# Side-chain changes in a minibinder against holo-[acyl-carrier-protein] synthase

The surface covered by this minibinder is formed mostly by helices and loops, where arginine and lysine side chains lie among aromatic and aliphatic ones. It belongs to holo-[acyl-carrier-protein] synthase from Bacilli, the enzyme that attaches phosphopantetheine to acyl carrier protein.

Target sequence: MIKGIGTDLVDIKRIEKAQKQRPDFANRVLTASEREAMEANSSWKRQMEFLSGRWAAKEAFAKALGTGIGLSLSFQDLEILNDQKGRPHLNTAAYSGKIFLSITHTDDYAQAFVVLEE

Starting design, 88 residues: SQRQEELAIARKLMRVAKKDGNWDLYERLKELYLVVKKEVENGDDEDDVEMAEFFFMALMEIFDETPGVSEEAMRILREYVEEMRRRQ

Co-folded model of the target and the binder:
Amino acid sequence: MIKGIGTDLVDIKRIEKAQKQRPDFANRVLTASEREAMEANSSWKRQMEFLSGRWAAKEAFAKALGTGIGLSLSFQDLEILNDQKGRPHLNTAAYSGKIFLSITHTDDYAQAFVVLEE
Amino acid sequence: SQRQEELAIARKLMRVAKKDGNWDLYERLKELYLVVKKEVENGDDEDDVEMAEFFFMALMEIFDETPGVSEEAMRILREYVEEMRRRQ
Repeated sequence: MIKGIGTDLVDIKRIEKAQKQRPDFANRVLTASEREAMEANSSWKRQMEFLSGRWAAKEAFAKALGTGIGLSLSFQDLEILNDQKGRPHLNTAAYSGKIFLSITHTDDYAQAFVVLEE
Repeated sequence: SQRQEELAIARKLMRVAKKDGNWDLYERLKELYLVVKKEVENGDDEDDVEMAEFFFMALMEIFDETPGVSEEAMRILREYVEEMRRRQ
């Protein structure tokens, strides 16, 4: 049974602006393992695509859960790492059921879609 | 404005931290305050959901990582968080 659905669309330039204005932005959005994955990308453009995609995915998850990011759920409670086939998987203690995640981007936008299933 | 609200809450929590003698909390809050203050001084104060969520998460991490936070400081933070959730 579907327990929740969430999506988020973010302007990569807004994420880039946030990272430039507040240099620890990525450190607070991403876990240590996610930061390592982002930094493995050779270009700033790909790093900002990565960061924007993870932002959108975490926002989409919070929408699907119905809580939003807040006292009960932070960005650090959510970790999205790729498997060996390059597919993103979201790990969290905040939901024990199945989590389906898709992330995409253009040059200008990142979008994520989350489905929670019991 | 969003930046002015961020400055106000950071200043309020800094005053409480100073009154409590919690200098670790005070200094961490001051660092965040100065980042926001510089943005206002540079005219970079456009309202921005991503930046507001970043500021909120930075506050939560500071409070989580800093020992000895008083009940007064926690109450002020909770009130701020509740207000921010109502605006979503």

Nothing here is measured experimentally; all structures and effects on binding are computed predictions. Each variant is made from, and compared with, the working design, meaning the best design up to that point.

## 1. V49P

Binder V49, early in helix 3, only grazes target R14. Its replacement by proline is neither favored nor disfavored by the calculation, and valine stays. P49 makes the same marginal contact. Proline is probably tolerated because the first turn of a helix has little need for its missing backbone NH.

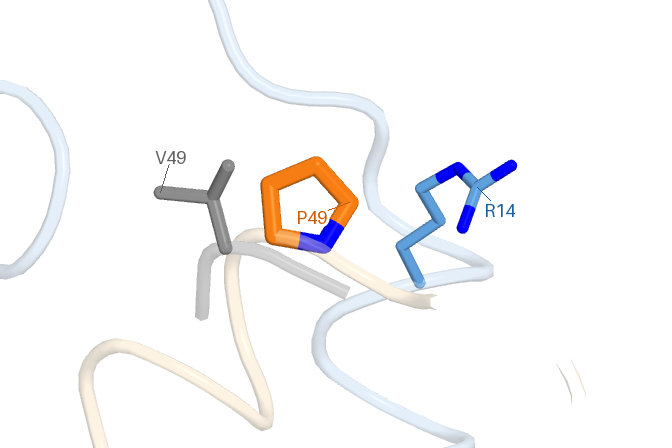
V49P beside target R14, with the old side chain in gray, the new one in orange and target residues in blue. In every panel, a dashed line is a polar contact in that particular model; the description keeps to bonds found in a majority of the models.

## 2. R3Y

In binder helix 1, R3 lies near the similarly charged target R22. Tyrosine here is strongly disfavored by the calculation. The variant cannot be placed reliably on the target, so there are no contacts to explain why removing an apparent repulsion costs so much.

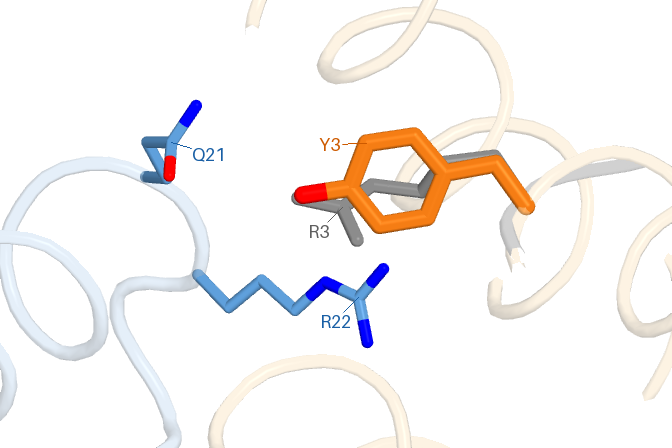
R3Y laid onto the working design's pose, with target Q21 and R22.

## 3. R3S

The same binder arginine, close to target R22, becomes a small, polar serine. The calculation strongly disfavors this variant too, and again yields no trustworthy arrangement of the complex. The bulk of tyrosine is therefore unlikely to be the whole explanation.

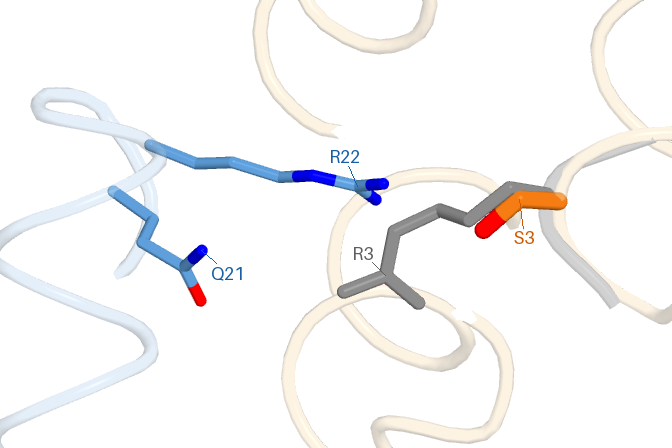
R3S superimposed on the working design's pose, near target Q21 and R22.

## 4. D64R

Binder D64 in helix 3 has no consistent partner on the target. Reversing its charge with arginine is favored by the calculation, and the change enters the working design. R64 forms a salt bridge with target D77, while binder M60 gains contact with target G70. The longer, positive side chain plausibly recruits an acidic group that aspartate cannot use.

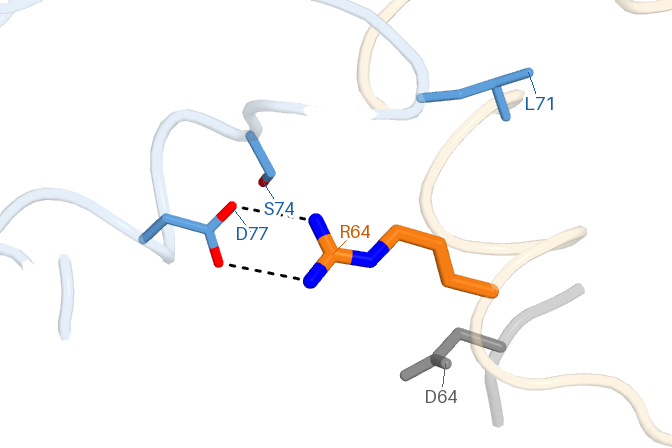
D64R with target L71, S74 and D77.

## 5. E53Q

Binder E53, in helix 3, rests against target W55 and near the negative charge of target E59. The calculation is indifferent to glutamine here, so glutamate remains. Q53 keeps the tryptophan contact and removes the pairing of like charges, which suggests that this repulsion costs little.

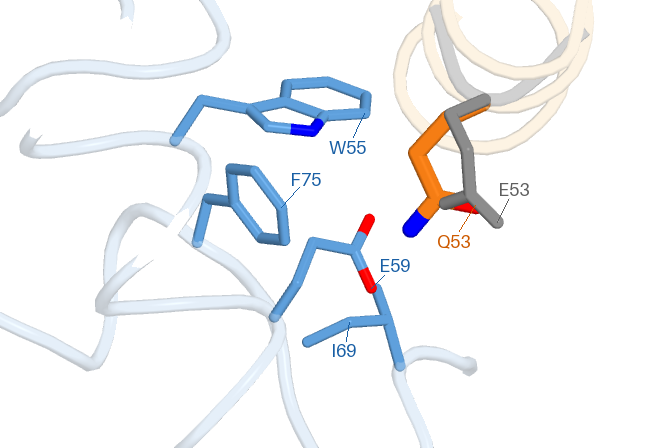
E53Q among target W55, E59, I69 and F75.

## 6. E39M

From helix 2, binder E39 hydrogen-bonds to target Q21 and forms a salt bridge with target R22. Methionine in its place is disfavored. M39 merely brushes target Q21; binder M51 also loses its backbone hydrogen bond to target R22, and binder F54 its contact with target D24. Methionine offers similar reach but apparently cannot make up for the carboxylate's polar bonds.

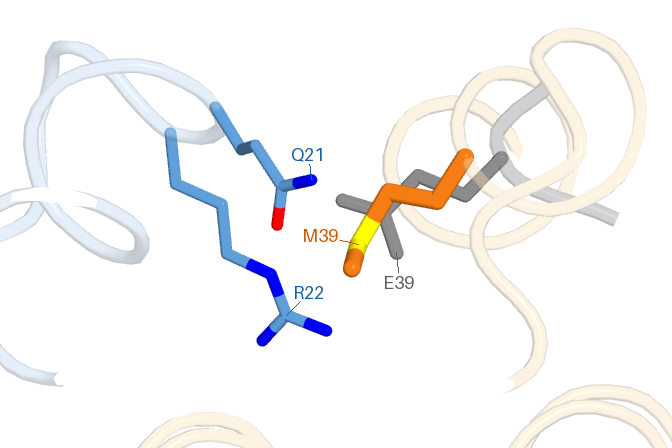
E39M facing target Q21 and R22.

## 7. E53G

Glycine removes the side chain of binder E53, which lies against target W55 and near target E59. This variant is disfavored by the calculation. Little contact with the tryptophan survives. Although binder M57 gains target V29, the salt bridges from binder E6 to target R22 and from binder E50 to target R14 disappear, as does the backbone hydrogen bond of binder M51. Lost packing and a more flexible helix could both contribute.

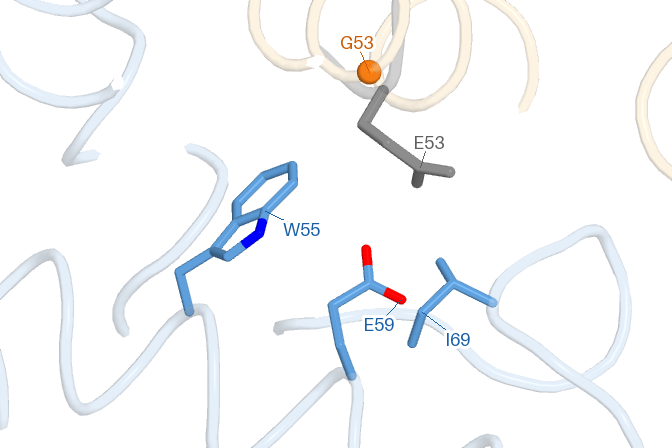
E53G with target W55, E59 and I69.

## 8. F55L

Binder F55 in helix 3, which makes only glancing contact with target R22, becomes leucine. The calculation disfavors the change heavily, and no dependable binding mode emerges. So slight a contact does not explain the result; the ring may instead support the binder's own fold.

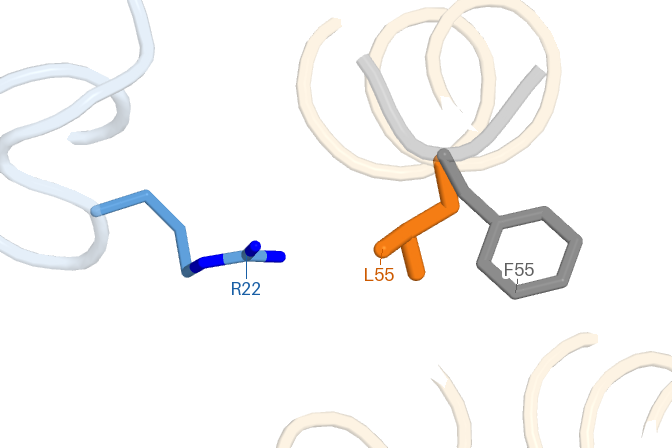
F55L next to target R22.

## 9. E39H

Histidine replaces binder E39, the partner of target Q21 and R22. The variant is strongly disfavored, and its position on the target becomes uncertain. Like methionine, histidine lacks a negative charge to pair with arginine, though that alone does not account for the larger penalty.

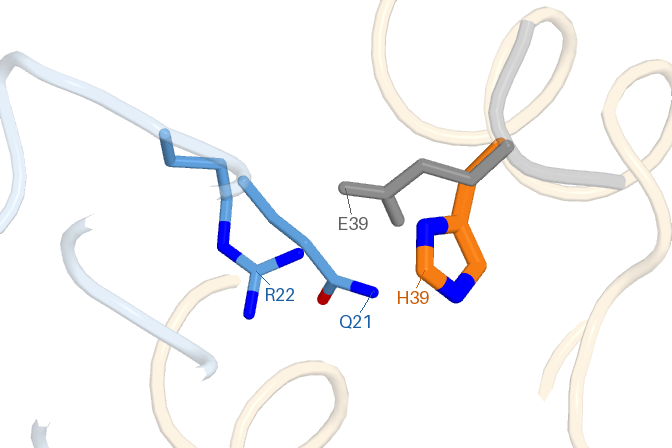
E39H with target Q21 and R22.

## 10. R3L

Leucine, a good helix former, takes the place of binder R3 near target R22. It is strongly disfavored by the calculation, with no reliably modelled complex. Since aromatic, small polar and aliphatic replacements fare alike, arginine itself seems to matter, perhaps through interactions within the binder.

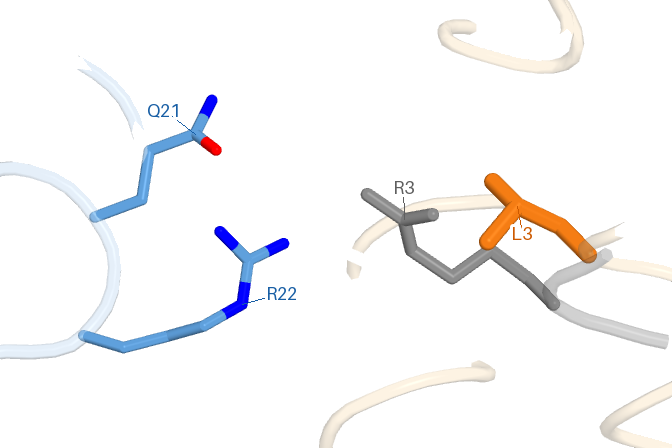
R3L near target Q21 and R22.

## 11. E61R

Binder E61 in helix 3 forms a salt bridge with target R28. A change to arginine is disfavored. The binder adopts a different pose, in which R61 just skims target I5. Placing a positive charge opposite the target arginine probably makes the original arrangement less attractive.

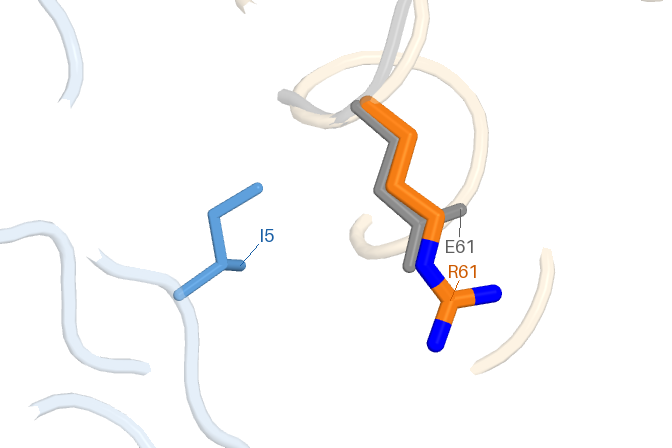
E61R and target I5, with the earlier binder laid onto the new pose.

## 12. E50V

Binder E50 in helix 3 lies against target V10, R14 and W55, forming a salt bridge with the arginine. Valine is favored by the calculation and joins R64 in the working design. V50 nestles among target R14, I15, F25 and W55. Binder R64 gains contact with target L71, while binder M51 gives up its backbone hydrogen bond to target R22. This largely hydrophobic site appears to suit a compact nonpolar group, even at the price of a salt bridge.

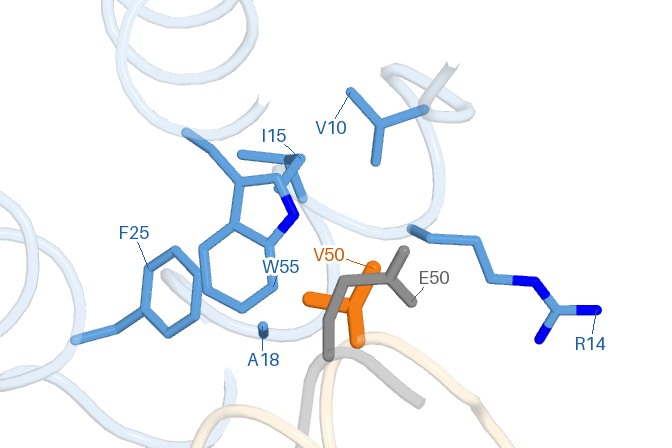
E50V surrounded by target V10, R14, I15, A18, F25 and W55.

## 13. E53Q

With V50 in place, glutamine again replaces binder E53, still beside target W55 and E59. The calculation shows no clear preference, and the change is not kept. Q53 contacts both target residues. Binder D48 gains packing against target R14 and a salt bridge with target K17, and binder R64 hydrogen-bonds to the backbone of target L71. Extra contacts evidently need not improve predicted binding.

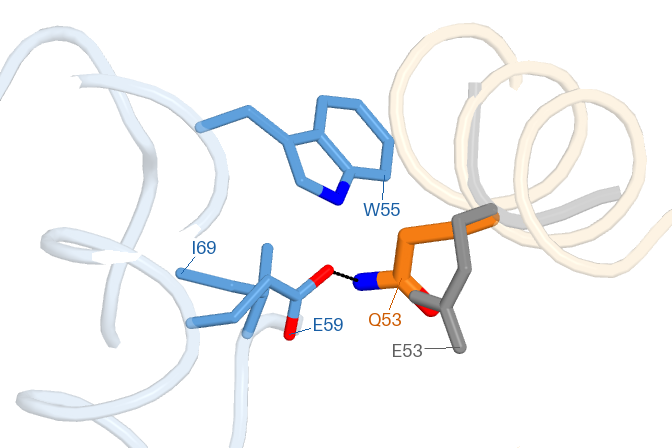
E53Q alongside target W55, E59 and I69.

## 14. D48E

In the binder loop before helix 3, D48 forms a salt bridge with target R14. Lengthening it to glutamate is disfavored by the calculation. E48 keeps the bridge and also leans on the arginine, so the contacts leave the penalty unexplained. The shorter aspartate may better suit the entry into the helix.

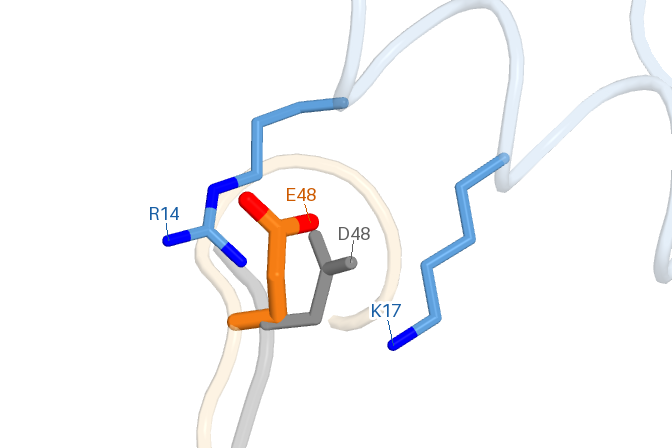
D48E with target R14 and K17.

## 15. R64E

Binder R64, which now touches target L71 and pairs with target D77, becomes glutamate. The calculation disfavors this reversal. E64 finds no lasting partner, and binder L77 in helix 4 loses contact with target L71. Neither acidic residue engages the target from here, consistent with a need for arginine's charge, its reach or both.

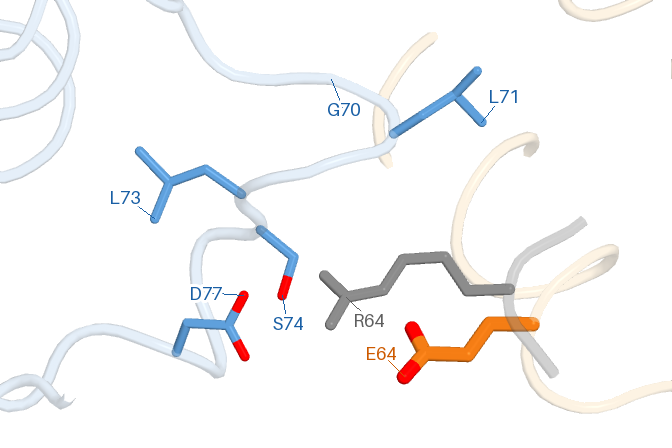
R64E with target G70, L71, L73, S74 and D77.

## 16. M51V

Binder M51 extends from helix 3 across target A18, Q21 and R22. Shortening it to valine is disfavored. V51 scarcely reaches those residues, and binder R64 loses contact with target L71. A long, flexible side chain probably covers this stretch better than a short, branched one.

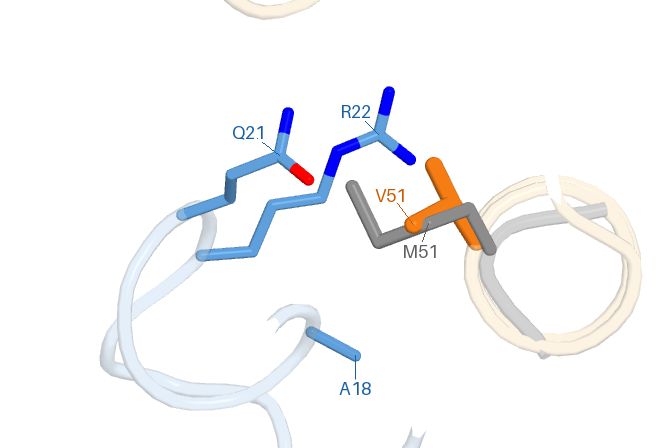
M51V opposite target A18, Q21 and R22.

## 17. A58L

Binder A58 in helix 3 sits against target R28. Leucine here is strongly favored by the calculation and is carried into the working design. L58 meets the same arginine. Elsewhere, binder E39 gains packing against target Q21, and binder D48 gains packing against target R14 and a salt bridge with target K17, while binder R64 loses its bridge to target D77. Leucine may cover more of the aliphatic stem of target R28 and help settle the wider interface.

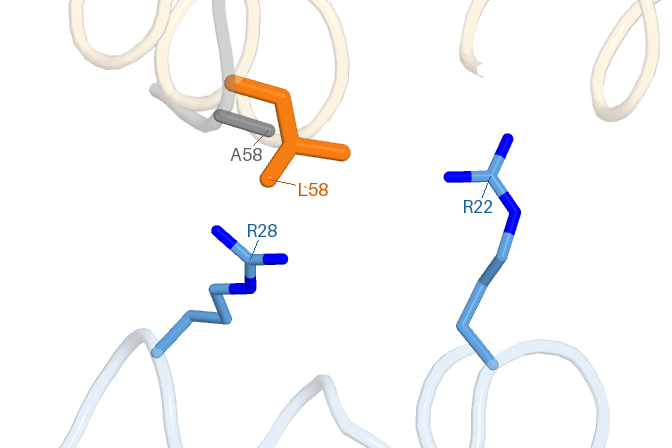
A58L with target R22 and R28.

## 18. E53Q

Binder E53 now presses against both target W55 and the like-charged target E59. Changing it to glutamine is once more neutral in the calculation, leaving the working design as it is. Q53 preserves both contacts, suggesting that shape matters more than charge here.

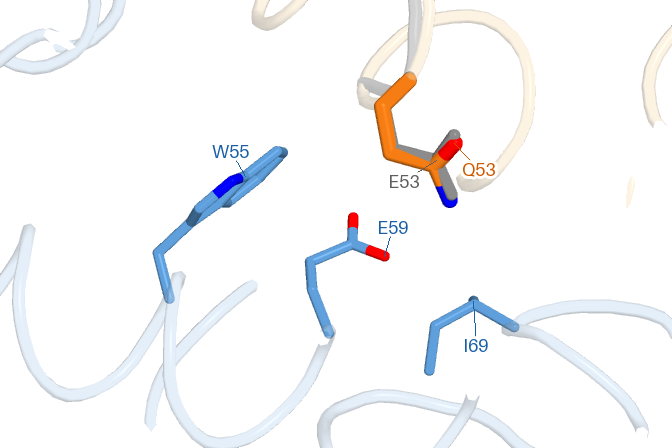
E53Q close to target W55, E59 and I69.

## 19. E39A

Alanine truncates binder E39, which touches and hydrogen-bonds to target Q21 and forms a salt bridge with target R22. The change is disfavored by the calculation. A39 makes no persistent contact, binder M51 no longer rests on target R22, and binder R3 is no longer near that arginine. Together with the methionine and histidine variants, this suggests that the carboxylate helps organize the site.

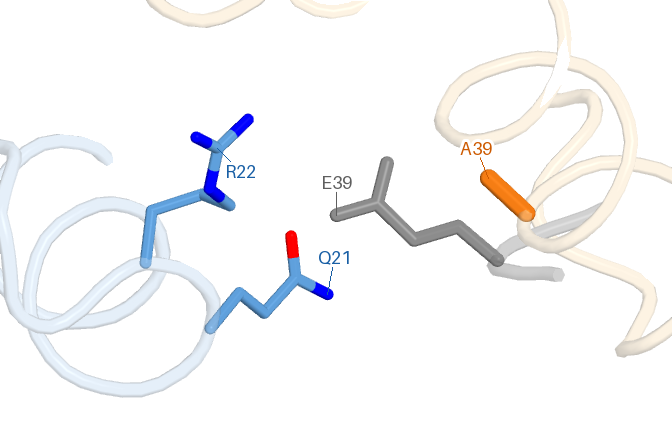
E39A beside target Q21 and R22.

## The resulting design and the target's preferences

The best design of the series carries E50V/A58L/D64R and is strongly favored by the calculation over the start, with a confidently predicted interface.

Final sequence: SQRQEELAIARKLMRVAKKDGNWDLYERLKELYLVVKKEVENGDDEDDVVMAEFFFMLLMEIFRETPGVSEEAMRILREYVEEMRRRQ

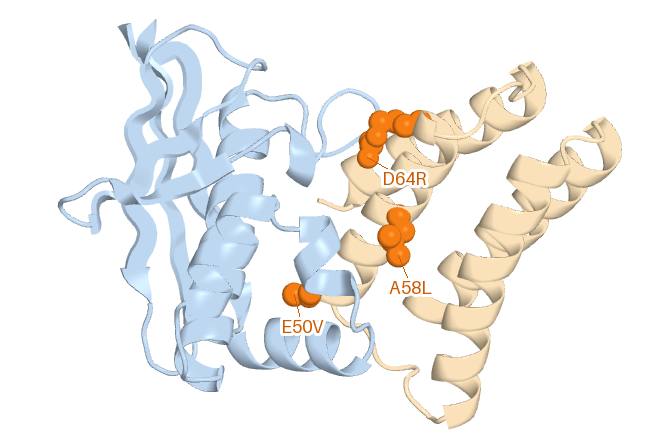
The whole final complex, with the target in pale blue, the binder in pale orange and the side chains of E50V/A58L/D64R as orange spheres.

The predictions favor a binder whose helix 3 presents a largely nonpolar face: compact valine at 50 against target I15, F25 and W55, long methionine at 51 across target A18 and R22, and leucine at 58 against target R28. Binder F54, M57 and M60 extend this face, although none is varied here. Position 53 accepts glutamate or glutamine against target W55.

Around that face, the predictions favor acidic groups opposite the target's basic ones: binder E39 for target R22, binder E61 for target R28, and binder D48 for target R14 and K17. At binder position 64 they prefer arginine, which in the final complex lies on target L71 and hydrogen-bonds to the backbone of target G70.

The binder changes to avoid, on these predictions, are loss of the carboxylate at 39, a longer acid at 48, valine at 51, glycine at 53, charge reversal at 61 and an acid at 64. Binder R3 and F55 are also best retained, even though their modelled contacts with the target give little sign of their importance.